The binder covered a stretch of β-strands on the transcriptional antiterminator Rof from Amphritea, a surface where hydrophobic side chains lay beside a few charged ones. It was a nanobody of 116 residues, numbered here sequentially along the chain rather than by an antibody scheme. All the structures and binding effects described were computed predictions, and none was measured.

Target sequence: MSEYIPIQCGLHDSYELACIRNLVDKVIWRGDDGQIHRHKLRFLTIEIKDGGEYLVAADQDGIPFHIRLDRIESMPPGHQKA

Starting nanobody: QLQLVESGGGLVQAGGSLRLSCTASGSYALAGWFRQGPGKEREFVAYILSSSGPTYYADSVKGRFTISRDNAKNTLYLQMNSLKSEDTAVYYCAALPPGSGSNLVWGKGTRVTVSS

Folding the sequences together gives this model.
Amino acid sequence: MSEYIPIQCGLHDSYELACIRNLVDKVIWRGDDGQIHRHKLRFLTIEIKDGGEYLVAADQDGIPFHIRLDRIESMPPGHQKA
Amino acid sequence: QLQLVESGGGLVQAGGSLRLSCTASGSYALAGWFRQGPGKEREFVAYILSSSGPTYYADSVKGRFTISRDNAKNTLYLQMNSLKSEDTAVYYCAALPPGSGSNLVWGKGTRVTVSS
Repeated sequence: MSEYIPIQCGLHDSYELACIRNLVDKVIWRGDDGQIHRHKLRFLTIEIKDGGEYLVAADQDGIPFHIRLDRIESMPPGHQKA
Repeated sequence: QLQLVESGGGLVQAGGSLRLSCTASGSYALAGWFRQGPGKEREFVAYILSSSGPTYYADSVKGRFTISRDNAKNTLYLQMNSLKSEDTAVYYCAALPPGSGSNLVWGKGTRVTVSS
């Protein structure tokens, strides 16, 4: 398991806001094996665990996802690129 | 490799209660329950984060079902109260390995039948 690298504060705040508002958007991330995943997900919460930060989200069928924030390659809803 | 074993299913009268158990053979970030009734699609019931974080419930079970876990036994529970005939289904335990994204692992299921 690779060491988690914290994302920038502004980006983290955008994820938290998306979770508070339960927004739905496409999330693109890189898995542990280097595979790219793309899903339309409802943002639920941010979990902080073992020094890492994770997006908890679900698809339209309620299937849950637990995704490292530092592995997400898409932008959260409403976030402007630097 | 994470493996899940459910137990506790059975026949119960409407209005009654039943507790399902699911023992995991490894670590998970979150775990929960889905169910599939006769002629229906599999649907979400509840899940819980491993770090004593929030619980999540389908609207159809809120106030009646409670998900919990015992970390010492690596086991999660679904307490089902005020059971209705529409709760009749095969209940599946499901869990996500830590940081796995979307690689949900499923149990074999346990049958719950609610009779009137």

At the start, the nanobody's framework residues F34, F44 and Y47 gathered around target G62 to P64. Its first binding loop, CDR1, met target P64 and H66, while CDR2 faced target E47, K49 and V56. CDR3 ran along target I63 to H66. Each step made one or two replacements in the template, meaning the best design so far.

The first step, A29Y in CDR1, appeared to impair predicted binding. The alanine had rested against target H66, whereas the tyrosine variant could not be placed on the target with confidence. A large ring may not have fitted where a methyl group had.

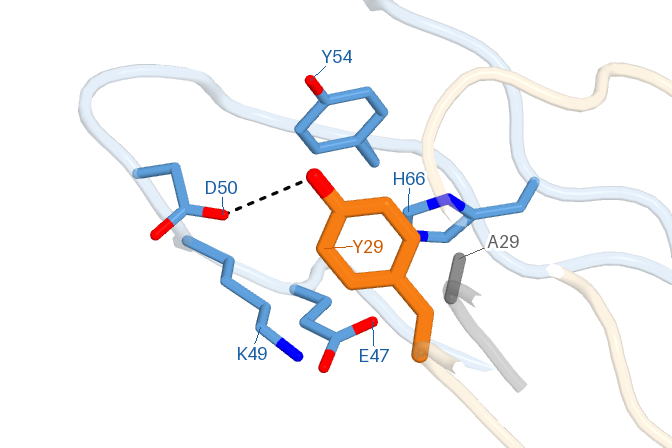
A29Y near target K49, Y54 and H66, with the old side chain gray, the new one orange and target residues blue. Only one of the repeated predictions is pictured each time, with dashes for its possible hydrogen bonds; the text counts only contacts that most of the models share.

Against the target, the A29N variant was predicted to perform worse than the template. It too gave no reliable bound arrangement. Asparagine is much smaller than tyrosine, so even modest growth or added polarity seemed unwelcome beside target H66.

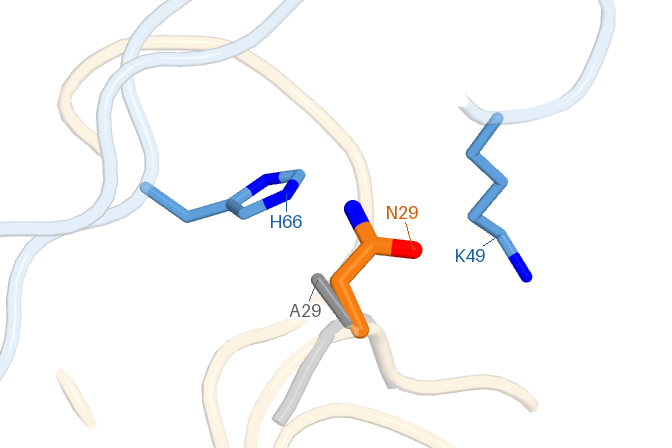
A29N laid onto the template's pose, beside target K49 and H66.

In the S102N variant, modelled recognition of the target was far better. This CDR3 position lay against target F65 before and after, but nearby binder S100 gained a backbone hydrogen bond with the backbone of target H66. Asparagine may have settled the loop along the strand, outweighing the contacts that binder F34 and L104 lost with target G62 and I63, respectively. This variant became the template.

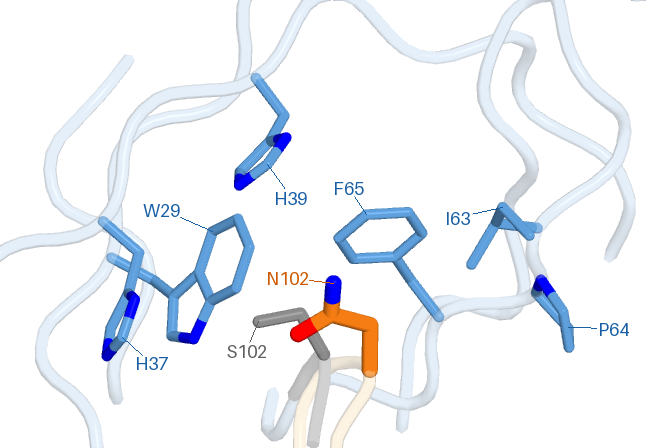
S102N with target W29, P64 and F65.

The predicted effect of Y56H, just beyond CDR2, was strongly negative. Tyrosine had leaned on target L44, while histidine found no stable partner, probably because its smaller, more polar ring covered the leucine poorly. A new hydrogen bond from binder Y47 to the backbone of target G62 did not compensate.

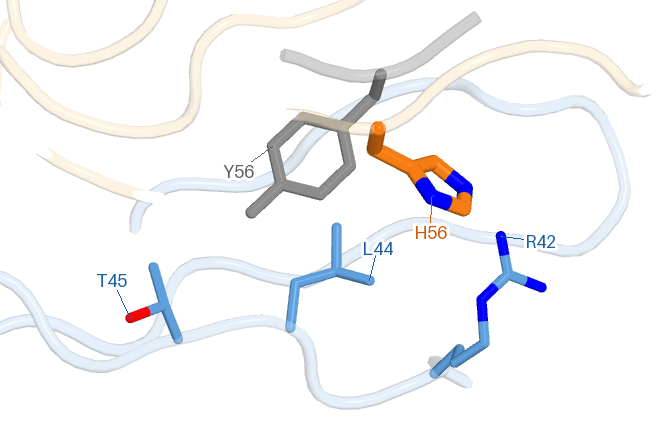
Y56H with target R42, L44 and T45.

Introducing G101T into CDR3 lowered the computed affinity. Threonine kept the backbone bond to target H66 and reached target W29, and other contacts appeared elsewhere. However, binder G99 and S100 lost their hydrogen bonds to H66, and binder L96 left target F65. The loop may have needed glycine's flexibility to follow the strand.

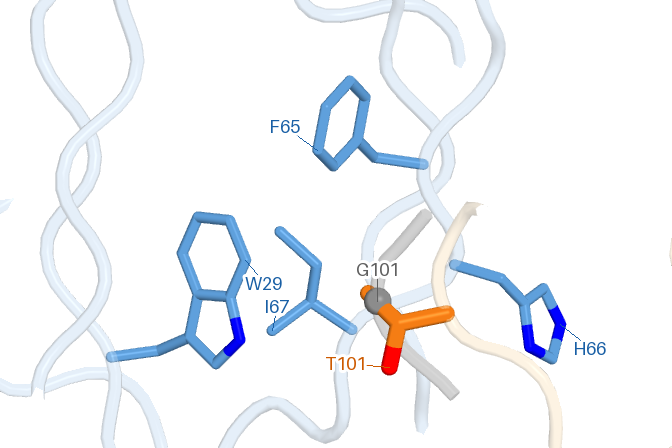
G101T with target W29, F65, H66 and I67.

Together, G99H and L104W appeared to impair predicted binding severely. In the template, the glycine's backbone had bonded to target H66 and the leucine had touched target P64. The variant yielded no trustworthy complex, and either enlargement of CDR3 could have been responsible.

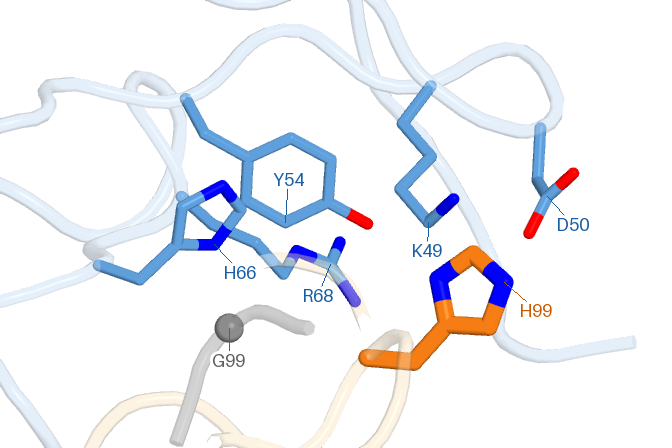
G99H laid onto the template's pose, near target Y54, H66 and R68.

The N102G variant was predicted to perform far worse than the template. Where asparagine had pressed against target F65, glycine only grazed target W29, P64 and F65. The bond between binder S100 and target H66 also disappeared, supporting the idea that asparagine helped to shape the loop.

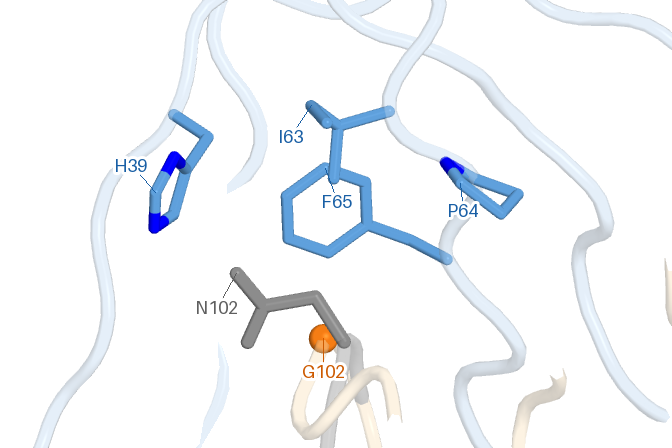
N102G with target I63, P64 and F65.

With Y28L in CDR1, computed recognition of the target was poorer. Both side chains merely brushed target K49, so the contacts did not explain the decline.

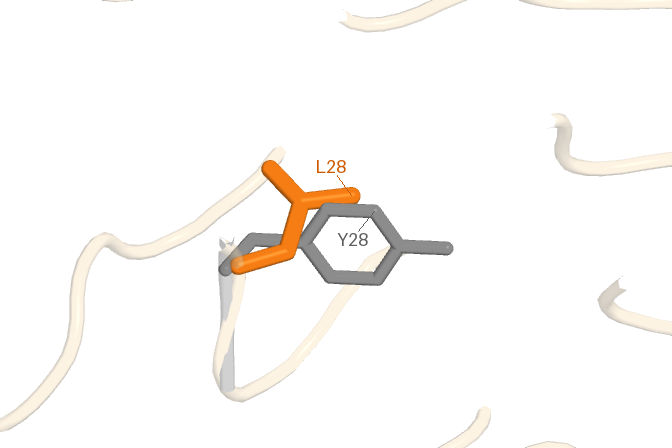
Y28L, with no target residue close enough to be drawn.

The modelled effect of L30M, also in CDR1, was negative. Methionine retained leucine's contact with target P64 and extended to target V56. Holding its more flexible chain still may have cost more than the extra contact returned.

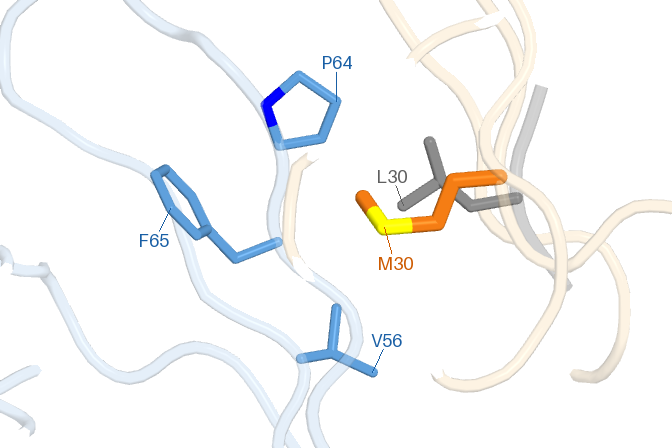
L30M with target V56, P64 and F65.

Introducing L49I and N102D together sharply lowered the predicted affinity. In CDR2, isoleucine kept leucine's contact with target V56 and added target E47. Aspartate stayed against target F65, but binder S100 lost its bond to target H66, and gains elsewhere did not rescue the variant. This step alone could not separate the two replacements.

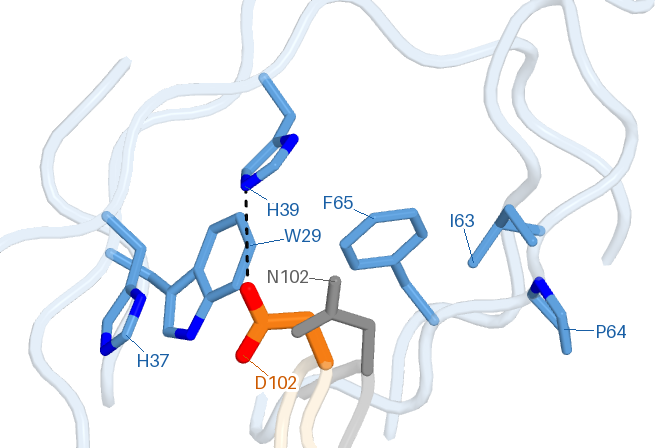
N102D in the double variant, with target W29, P64 and F65.

On its own, N102D appeared to impair predicted binding greatly. Asparagine had sat on target F65, but the aspartate variant had no dependable placement, so this replacement sufficed for a large loss. The two side chains are similar in shape, which suggested that the site disfavored a negative charge or that the loop needed the amide's ability to donate hydrogen bonds.

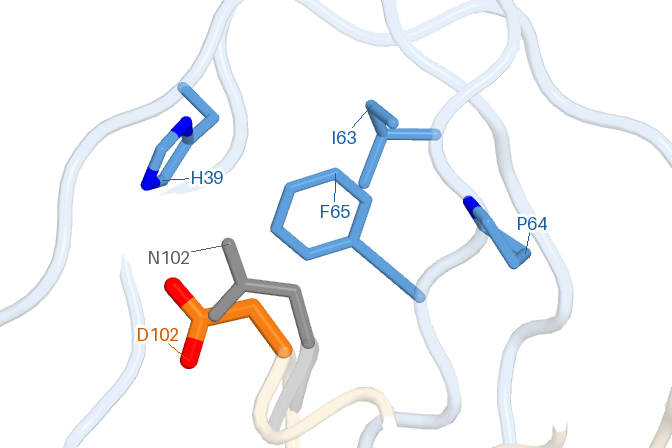
N102D alone, with target H39, P64 and F65.

The variant combining Y56F and G99A performed far worse than the template in the predictions. The original residues had engaged target L44 and H66, respectively, and no convincing complex emerged without them. The missing hydroxyl, a less flexible CDR3 or both could have mattered.

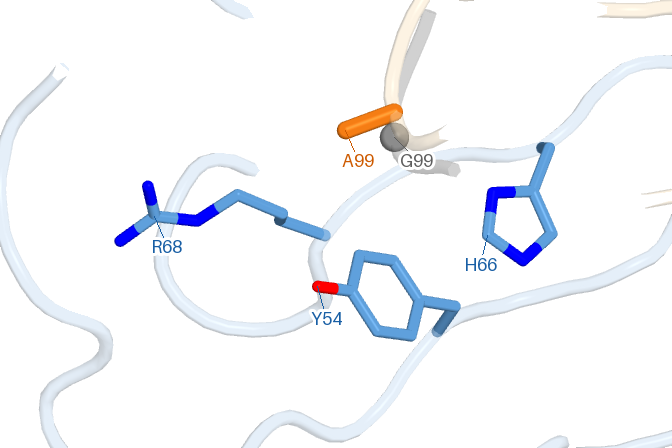
G99A with target Y54, H66 and R68.

In the L104F variant, predicted recognition of the target was better. Near the end of CDR3, leucine had touched target P64, whereas phenylalanine spanned both I63 and P64, plausibly covering this hydrophobic patch more fully. Binder L96 left P64, but binder P98 met target Y54 and the backbone of binder S51 bonded to target E47. L104F joined S102N in the template.

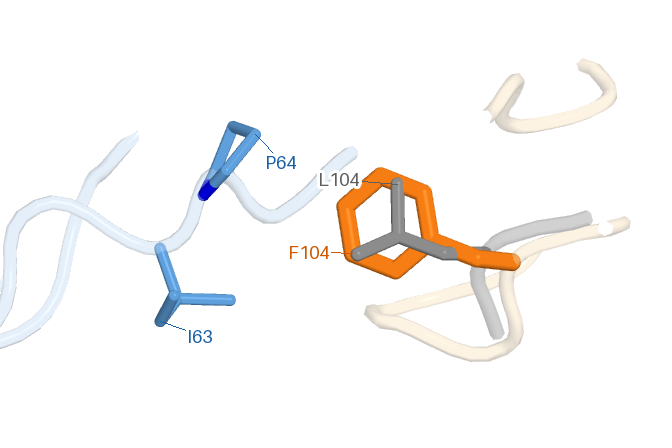
L104F with target I63 and P64.

The computed effect of pairing P97L with F104L was negative. Restoring leucine at 104 gave up target I63, while CDR3 position 97 only skimmed target H66 with either side chain. Binder P98 also lost target K49 and Y54, and binder S51 lost its backbone bond to target E47. This largely reversed the previous step's contact changes, pointing to the missing ring, although a contribution from P97L could not be excluded.

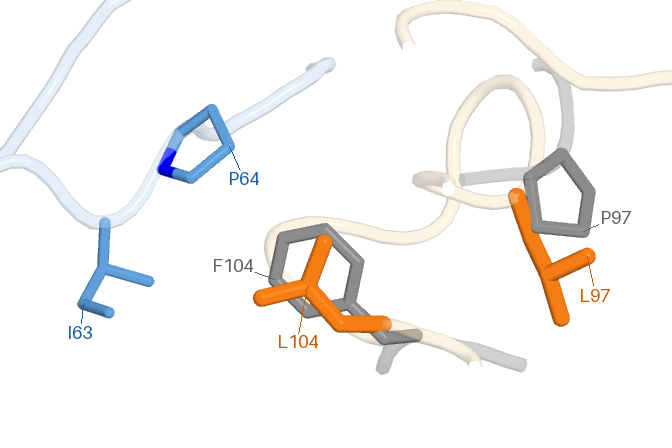
F104L and P97L with target I63 and P64.

Introducing A29V and L30H into CDR1 greatly lowered the expected affinity. Alanine had nestled against target K49 and H66, and leucine against target P64, but the variant's position on the target was uncertain. Crowding at 29 would have agreed with the earlier replacements there, though a polar ring at 30 was also a plausible cause.

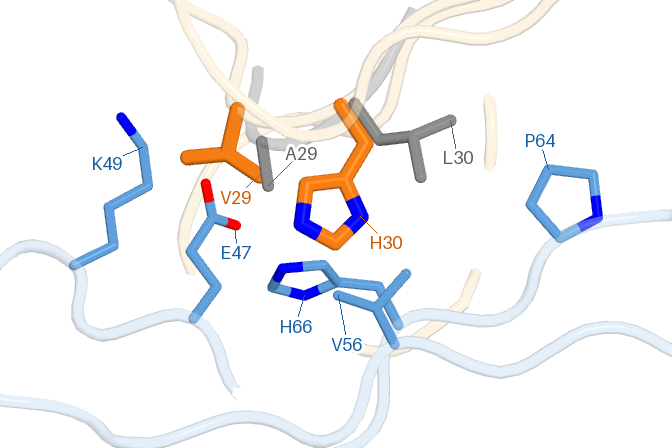
A29V and L30H laid onto the template's pose, near target K49, P64 and H66.

Together, S50T and P97L appeared to improve predicted binding. In CDR2, serine's hydrogen bond to target K49 gave way to threonine's glancing contact with target E47 and K49, while position 97 remained at the fringe of target H66. These contacts did not account for the gain, and neither replacement could be credited alone. Both were carried forward.

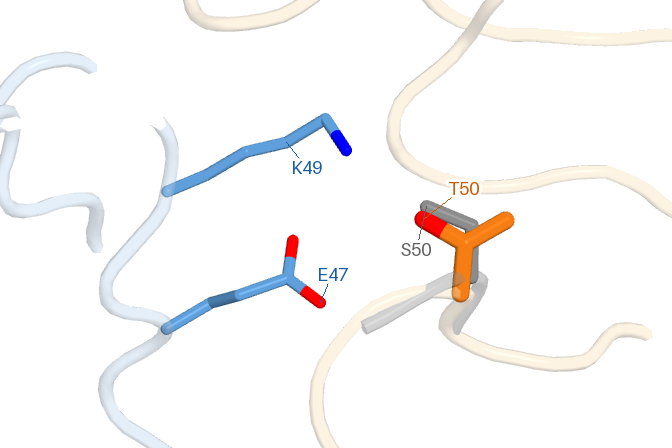
S50T with target E47 and K49.

That variant, carrying S50T, P97L, S102N and L104F, was the best overall. It had a confidently modelled interface and was predicted to bind far better than the start.

Final nanobody: QLQLVESGGGLVQAGGSLRLSCTASGSYALAGWFRQGPGKEREFVAYILTSSGPTYYADSVKGRFTISRDNAKNTLYLQMNSLKSEDTAVYYCAALLPGSGNNFVWGKGTRVTVSS

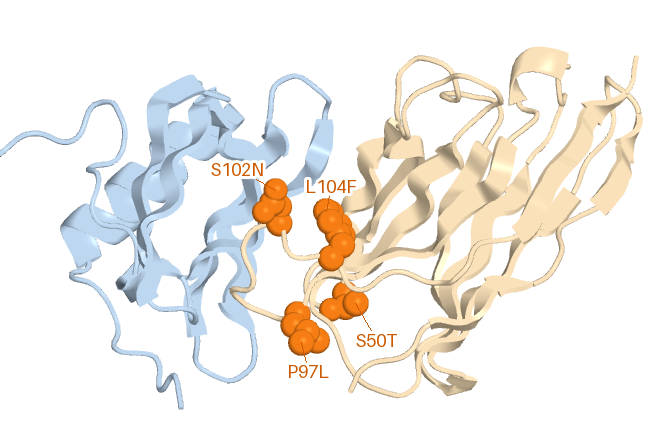
The final complex, with the target pale blue, the binder pale orange and the side chains changed from the start as orange spheres.

The predictions favored a binder whose CDR3 backbone, from G99 to G101, hydrogen-bonded to target H66, with L96 and N102 against target F65. Asparagine at 102 far outperformed serine, glycine and aspartate. They also favored aromatic cover for the target's hydrophobic residues, with binder F104 over I63 and P64 and binder Y56 on L44. CDR1 did best with a small alanine at 29, leucine at 30 against target P64, and tyrosine at 28. Threonine at 50 and leucine at 97 were supported only as a pair, and the contacts made by binder F34, F44, Y47 and S51 went untested. The changes to avoid, by these predictions, were larger residues at 29, methionine at 30, histidine at 56, negative charge or loss of the side chain at 102, and replacement of the CDR3 glycines, though G99 was only ever changed alongside another residue.